The starting design was an 87-residue helical minibinder set against excisionase from Alteromonadales.

Target sequence: MKNTPFKADSRLIQLGWVHPRVIEALKGLTSDQLSTRRKSGKFVEGKHWMKDPMGTVMWNFENLDAWIEGVE

Starting design: SADQAETDRQVIADIAPNPHKSVLILRRLIRQLRRRLRKLPKSSPRWKRLRKRLRNVYRFLRIAKRMARAEGYEVVEEAGDQEDDDN

Predicted starting complex, target first:
């Protein structure tokens, strides 16, 4: 079998590192909620958040889903 | 408000380089969220939060469609574009 449709259906959307406004808009977590939990150690730098060169905290859209599903 | 409308447009622009692509991505996100909702009891707080999230994604889909049409793209309606009362 030479044709494999593997890539077409095997992956979730990968938005990657996004501005917190995208997280608030599409996941319902506000910037204050994100900041408070980041500062209290709930989120892992390099996995859930990072700072861009301008100092803006950016968030990983996909990696936050695992955290959201584990917290009520 | 004008500030909220600009923020909404910026969210659409952050998703993809053009609003036609943003429509496609938002449709995929809707399908993912609907799959997750089917695995949860409707009485649970998690279901209610995820349903609210999905409703907001439908709102952004409508905005992205309007932006795509304003740029001259033909946006073909799909059955999954319509929010229903049970995911």
């Amino acid at each position: 079998m030479k044709n494999t449709p593997f890539k077409a259906d095997s992956r979730l959307i990968q938005l990657g590192w996004v501005h917190p406004r995208v997280i608030e808009a599409l996941k319902g977590l506000t910037s204050d909620q994100l900041s408070t939990r980041r500062k209290s150690g709930k989120f892992v730098e390099g996995k859930h958040w990072m700072k861009d060169p301008m100092g803006t905290v950016m968030w990983n859209f996909e990696n936050l889903d695992a955290w959201i599903e584990g917290v009520e | 408000s004008a500030d909220q409308a600009e923020t909404d447009r910026q969210v659409i622009a952050d998703i993809a380089p053009n609003p036609h692509k943003s429509v496609l991505i938002l449709r995929r996100l809707i399908r993912q969220l609907r799959r997750r909702l089917r695995k949860l009891p409707k009485s649970s707080p998690r279901w209610k939060r995820l349903r609210k999230r999905l409703r907001n994604v439908y709102r952004f889909l409508r905005i992205a469609k309007r932006m795509a049409r304003a740029e001259g793209y033909e946006v073909v309606e799909e059955a999954g574009d319509q929010e229903d009362d049970d995911n």

All structures and binding changes here come from computational prediction, and none was measured in the lab.

The binder's first helix laid Q10, V11 and D14 against target R21, V22 and A25, with a salt bridge between D14 and R21. On its second helix, I25, R28 and L29 covered a hydrophobic patch formed by target I13, L15 and F61, while R36 paired with target D65 and E69. From the third helix, R53, N56 and F60 met the target stretch from A25 to K27, with R53 also reaching target D65 and R46 the backbone of target E69.

## Candidate 1: W47R

Binder W47, on the third helix, had no lasting contact with the target. Predicted affinity with W47R improved over the starting design, and the mutation was carried forward. The arginine found no steady partner either, so the contacts did not explain the gain.

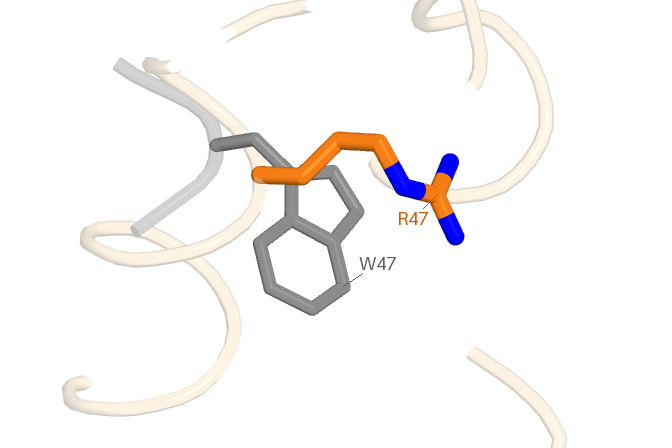
W47R, with the old side chain in gray and the new in orange; target residues, blue in other close-ups, are too distant to appear. Throughout, dashed lines are the polar contacts of just the one model drawn; a bond that most other predictions lack is treated as absent in the text.

## Candidate 2: P17F

Binder P17 sat in the loop between the first two helices, without a regular target partner. In the P17F variant, predicted recognition of the target was far poorer than in the best design so far. No reliable pose emerged. Proline restricts the backbone and may have helped hold the two helices in position.

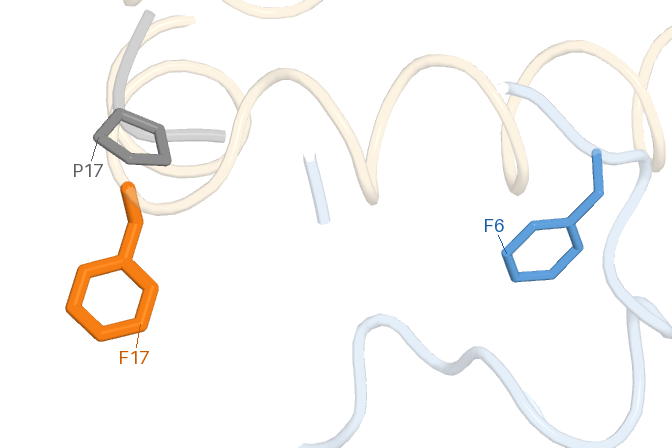
P17F, shown with target F6.

## Candidate 3: I25V/F60L

Binder I25, on the second helix, rested against target L15, and F60, on the third, against target A25 and L26. Computed binding after I25V/F60L improved, and both mutations were kept. The smaller side chains only grazed the target, V25 at I13 and L15, and L60 at A25 and L26. Binder I15 gained target V22, while L29 left target F61 and R46 lost its bond to target E69. Less bulk may have let the first helix settle closer, but neither mutation could be credited alone.

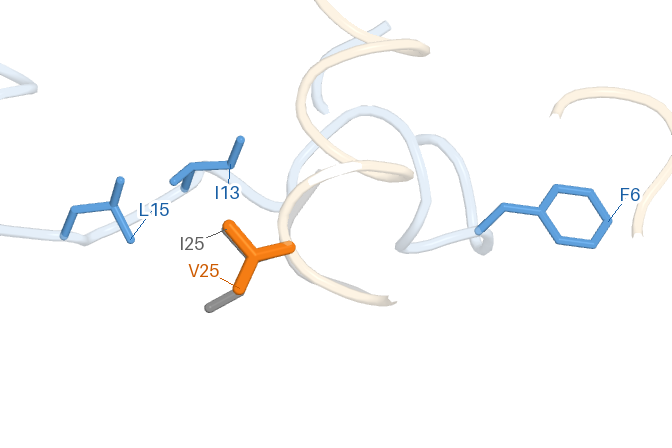
I25V, shown with target F6, I13 and L15.

## Candidate 4: I15M

Binder I15, on the first helix, now nestled against target L15 and V22. Predicted affinity with I15M declined steeply from the best design so far. The binder could not be placed with confidence. Methionine is also hydrophobic, so the site probably favored isoleucine's compact, branched shape over a longer, flexible one.

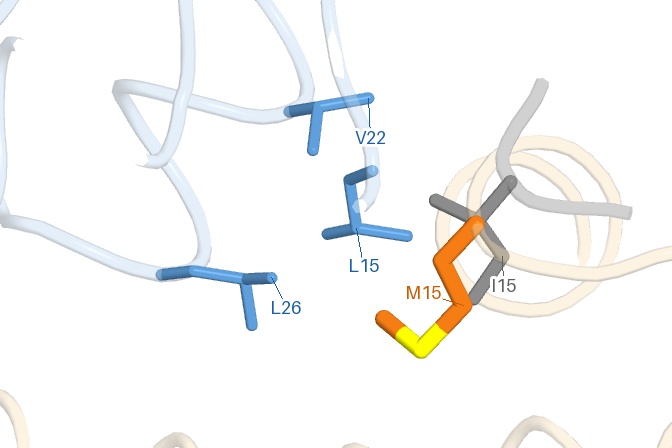
I15M, shown with target L15, V22 and L26.

## Candidate 5: D14V/L29E

Binder D14 paired with target R21 and touched V22, while L29 lay against target I13 and L26. In the D14V/L29E variant, modelled recognition was much poorer than in the best design so far. The pose moved, with V14 meeting target L15 and V18, and E29 pairing with target K27 but sitting near the like-charged D65. Binder D3, E6 and T7 took over target R21 from Q10 and V11. Either removing the charge at 14 or adding one beside a hydrophobic patch could have been responsible.

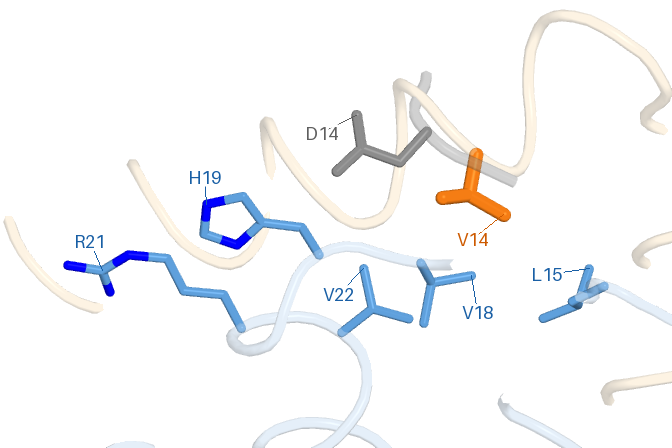
D14V, shown with target L15, V18, H19, R21 and V22.

## Candidate 6: L29T

Binder L29, in contact with target I13 and L26, was next changed alone. Predicted binding after L29T improved, and the mutation joined W47R/I25V/F60L. T29 retained only target L26, but the binder repositioned so that I15 reached target L26 and K21 lay against target F6 and I13. Binder V11 and D14 gave up target V22, and R36 its salt bridge to target D65. A small, uncharged side chain apparently allowed a better fit elsewhere.

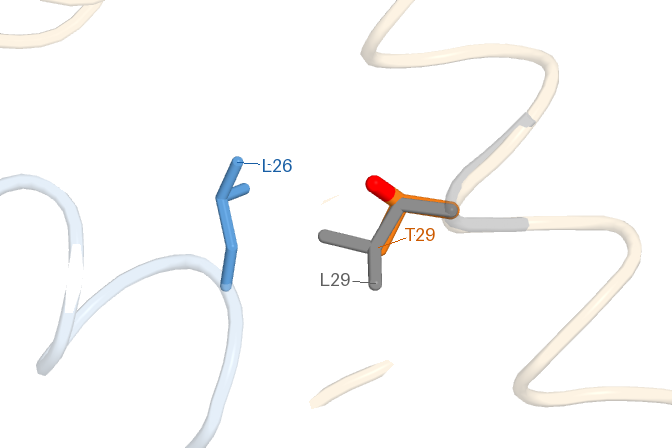
L29T beside target L26, with the old binder laid onto the new pose.

## Candidate 7: R28K

Binder R28, on the second helix, hydrogen-bonded to the backbone of target S10 and I13. Computed affinity with R28K fell far below that of the best design so far. Lysine only brushed those residues, and binder V11, T29 and Y73 lost contacts, although binder L26 gained target L26. Since the charge was preserved, arginine's reach and broad hydrogen-bonding group were probably what mattered.

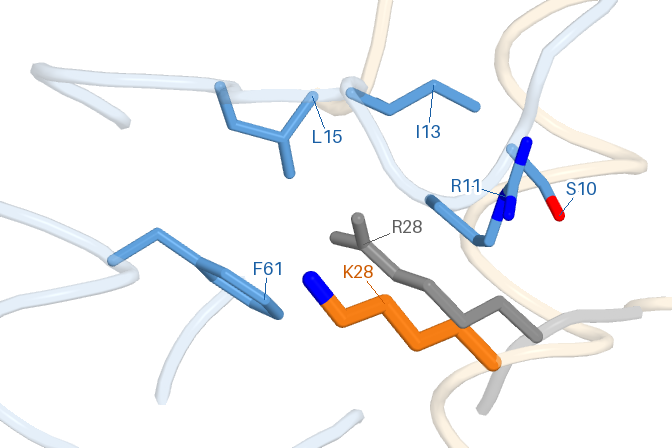
R28K, shown with target S10, R11, I13, L15 and F61.

## Candidate 8: D14T

Binder D14 tied the first helix to target R21 through a salt bridge. In the D14T variant, predicted recognition was far weaker than in the best design so far. The complex had no dependable pose. Threonine is polar but neutral, which suggested that this position needed a negative charge opposite the arginine.

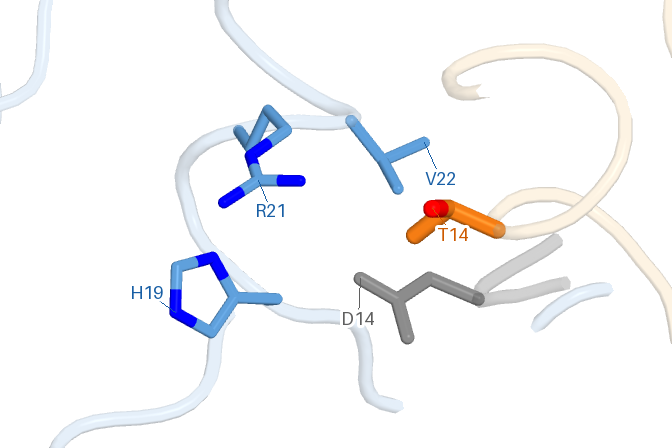
D14T, shown with target H19, R21 and V22.

## Candidate 9: L24G

Binder L24, on the second helix, covered target F6 and I13. Modelled binding after L24G was greatly reduced. Glycine made no lasting contact, and in the altered pose binder K21 lost target F6, V25 lost target I13, and D14 replaced I15 against target V22. Removing the side chain likely uncovered hydrophobic surface and may also have loosened the helix.

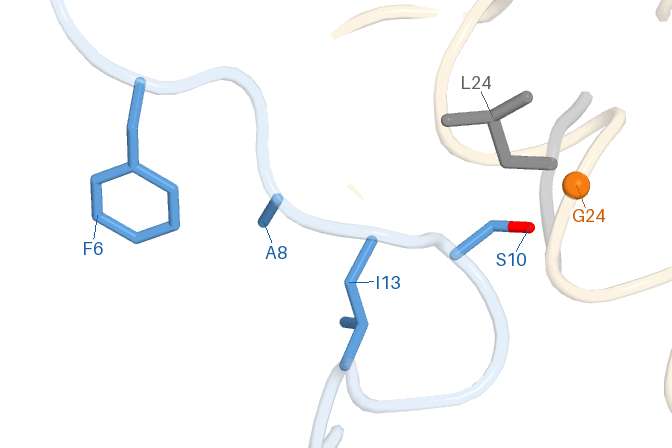
L24G, shown with target F6, A8, S10 and I13.

## Candidate 10: R28D

This mutation put an acid in place of binder R28, the partner of the target backbone at S10 and I13. Predicted affinity with R28D dropped sharply from the best design so far. Aspartate held no target residue, and the binder moved, pulling K21 and L24 off target F6. A short carboxylate cannot donate hydrogen bonds to backbone carbonyls, a plausible cause of the loss.

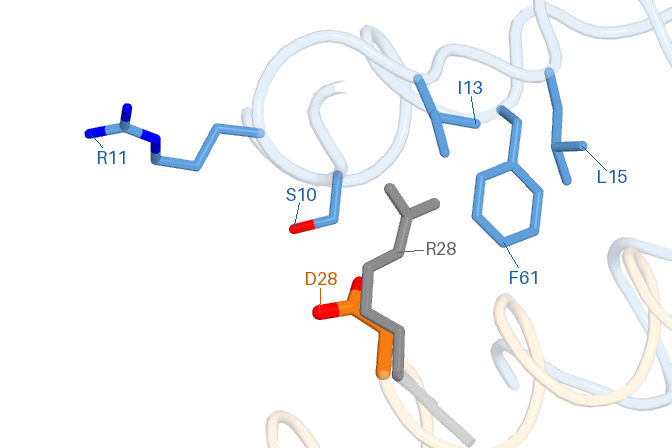
R28D, shown with target S10, R11, I13, L15 and F61.

## Candidate 11: K21Y/R53Y

Binder K21, on the second helix, lay along target F6 and I13, and R53, on the third, along target K27 and G28. In the K21Y/R53Y variant, computed recognition was much poorer than in the best design so far. Y21 kept only target F6, while Y53 touched target L26 and hydrogen-bonded to K27 and D65. The pose changed, separating binder L24 from target F6 and I13, and T29 from target L26. Those losses may have outweighed the new bonds, though this candidate could not separate the two mutations.

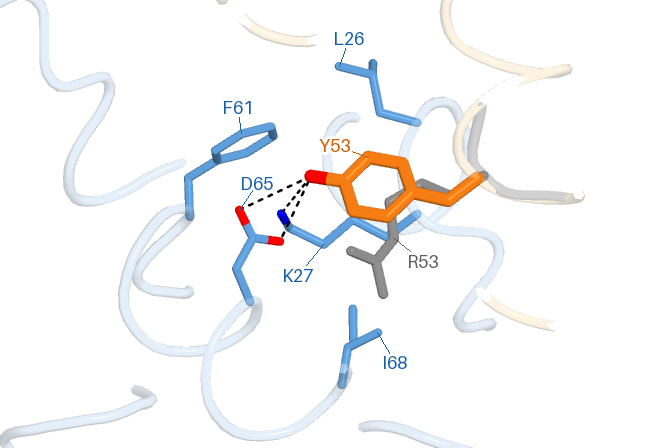
R53Y among target L26, K27, F61, D65 and I68, with the old binder laid onto the new pose.

## Candidate 12: L24P

Proline replaced binder L24, which sat against target F6 and I13. Predicted binding after L24P was far weaker. P24 still reached target I13 but not F6, and binder K21 lost both, despite gains elsewhere for D14 and R46. Like glycine, proline offers less hydrophobic surface than leucine and suits a helix poorly, and either effect could have contributed.

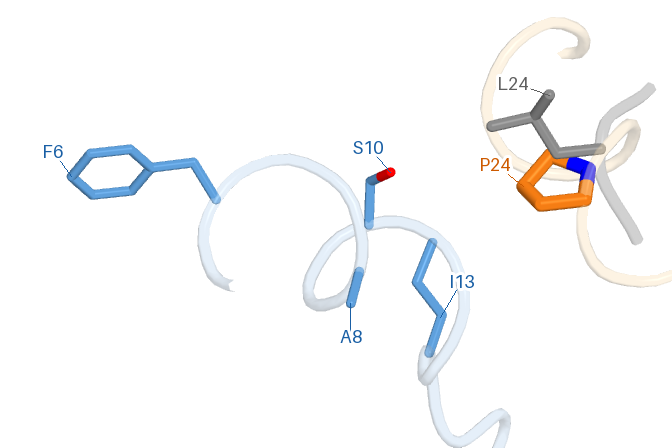
L24P, shown with target F6, A8, S10 and I13.

## Candidate 13: R53Y/E74Q

Binder R53 leaned on target K27 and G28, while E74, in the loop after the third helix, formed a salt bridge with target K2. Modelled affinity with R53Y/E74Q showed a large decline from the best design so far. Q74 had no steady partner, and Y53 bonded to target K27 and D65 while touching L26 and I68. As the binder shifted, I15 lost target L26, K21 lost target I13 and L24 lost target F6. The resemblance to candidate 11 suggested, without proving, that the tyrosine disturbed the fit.

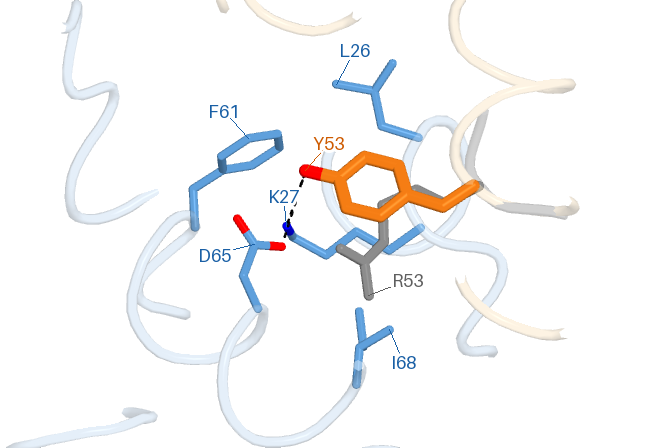
R53Y among target L26, K27, F61, D65 and I68, with the earlier binder superimposed on the new pose.

## Candidate 14: D14P

Binder D14, the partner of target R21, was changed to proline. In the D14P variant, predicted recognition was far poorer than in the best design so far. No trustworthy pose was found. Proline may have distorted the first helix, but the common feature of every replacement at 14 was loss of the negative charge.

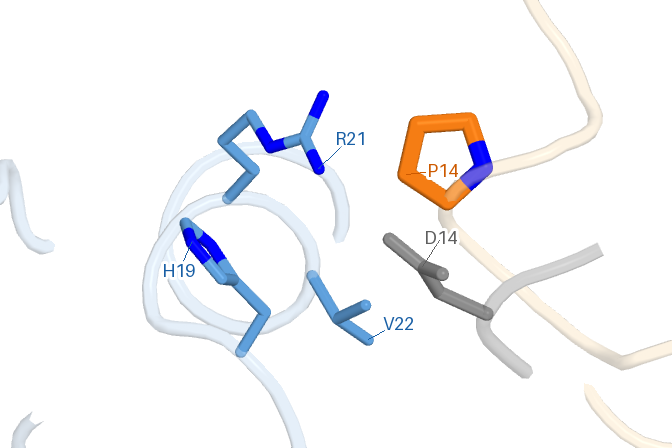
D14P, shown with target H19, R21 and V22.

## Candidate 15: L26Y/G72I

Binder L26, on the second helix, only skimmed target L26, and the loop residue G72 lightly touched target K2 and N3. Computed binding after L26Y/G72I was severely reduced. The binder's placement was too uncertain to assign contacts. Tyrosine may have crowded the helices, or isoleucine may have prevented a turn that glycine allowed.

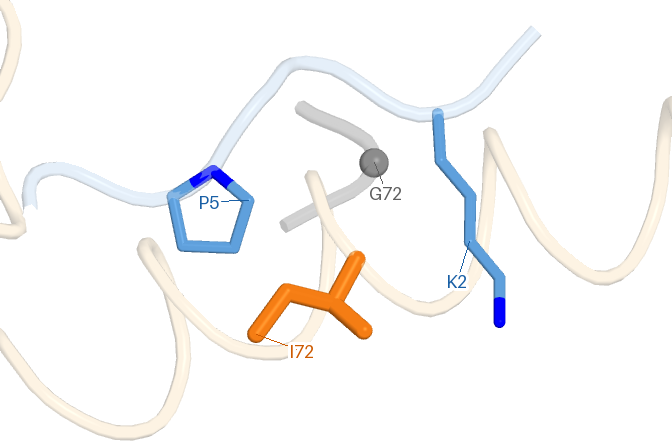
G72I near target K2 and P5, with the variant laid onto the earlier design's pose.

## Candidate 16: E74D

This mutation shortened binder E74, which paired with target K2. Predicted affinity with E74D showed no real departure from the best design so far, and E74 was retained. Aspartate made no steady contact, and binder R53 slipped off target K27. The salt bridge to K2 therefore seemed to contribute little.

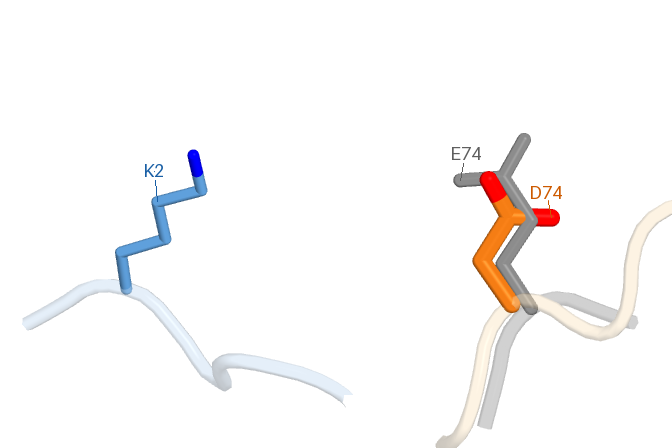
E74D, shown with target K2.

## Candidate 17: R28F/G72W

Binder R28 held the backbone of target S10 and I13, while G72 just reached target K2 and N3. In the R28F/G72W variant, modelled recognition was much poorer than in the best design so far. No convincing pose remained. Phenylalanine cannot make arginine's hydrogen bonds, a likely cause given the other results at 28, although tryptophan in the loop could have added to the loss.

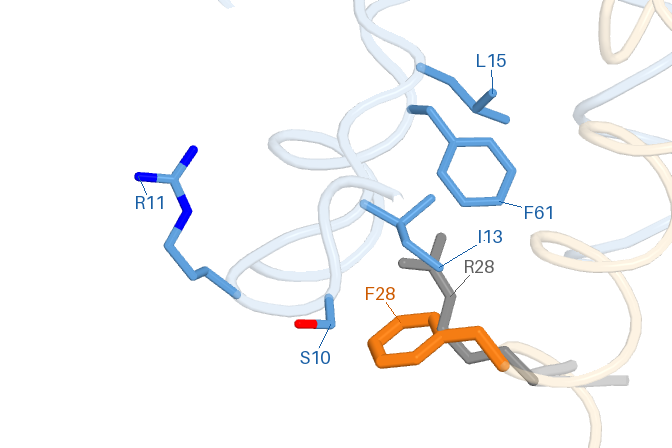
R28F, shown with target S10, R11, I13, L15 and F61.

## Candidate 18: R53Y

Binder R53, lying against target K27 and G28, was this time mutated alone. Predicted binding after R53Y was greatly reduced. Y53 kept both contacts and added a hydrogen bond to the backbone of target K27. The pose shifted, restoring binder V11 and D14 to target V22 and R36 to target D65, but taking I15 off target L26 and K21 off target F6 and I13. This largely reversed the rearrangement seen with L29T, suggesting that tyrosine drew the binder away from its hydrophobic contacts.

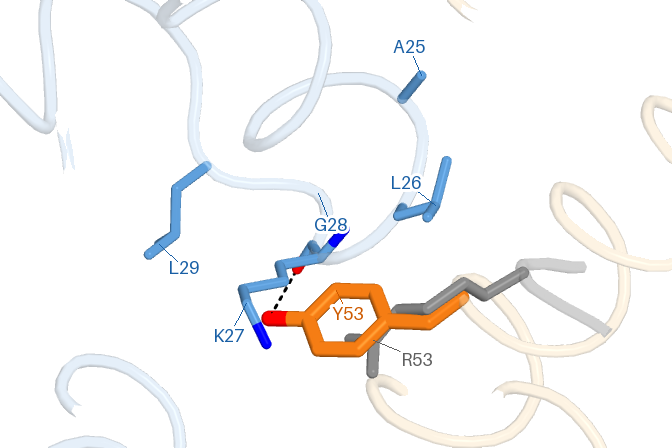
R53Y, shown with target A25, L26, K27, G28 and L29.

## The final design and what the target favors

The best design overall was candidate 6, carrying I25V/L29T/W47R/F60L. It was predicted to bind far better than the starting design, with a confidently modelled interface.

Final design: SADQAETDRQVIADIAPNPHKSVLVLRRTIRQLRRRLRKLPKSSPRRKRLRKRLRNVYRLLRIAKRMARAEGYEVVEEAGDQEDDDN

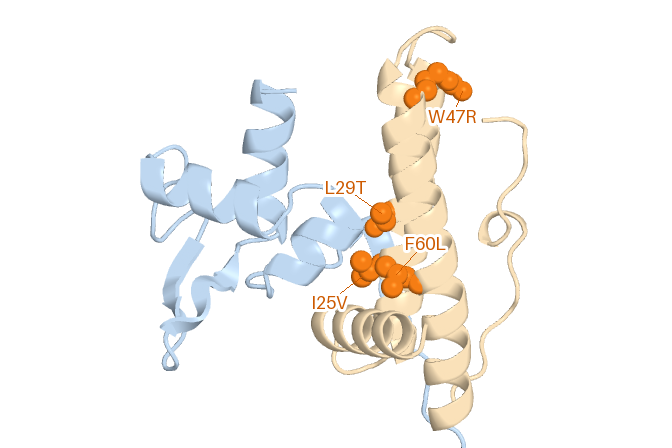
The final complex, with the target in pale blue, the binder in pale orange and side chains that differ from the start as orange spheres.

The predictions favored two polar anchors on the binder: aspartate at 14, facing target R21, and arginine at 28, bonding to the backbone of target S10 and I13. Even lysine was a poor substitute at 28. Alongside these, they favored close hydrophobic packing, with a branched isoleucine at 15 on target L15, V22 and L26, and leucine at 24 with the long side chain of K21 on target F6 and I13.

Modest size suited neighboring positions: neutral threonine at 29 against target L26, and valine at 25 against target I13 and L15, the latter tested only together with leucine at 60. Arginine at 47 was favored for no visible interface reason, while the salt bridge from binder E74 to target K2 appeared dispensable.

The predictions argued against removing either anchor, methionine at 15, glycine or proline at 24, phenylalanine in place of loop P17, and tyrosine at 53. Glutamate at 29, tyrosine at 21 or 26, and bulky residues at 72 appeared only in unfavorable pairs, so their individual effects remained unresolved. New hydrogen bonds at 53 brought no predicted benefit when packing on target F6, I13 and L26 was lost along the way.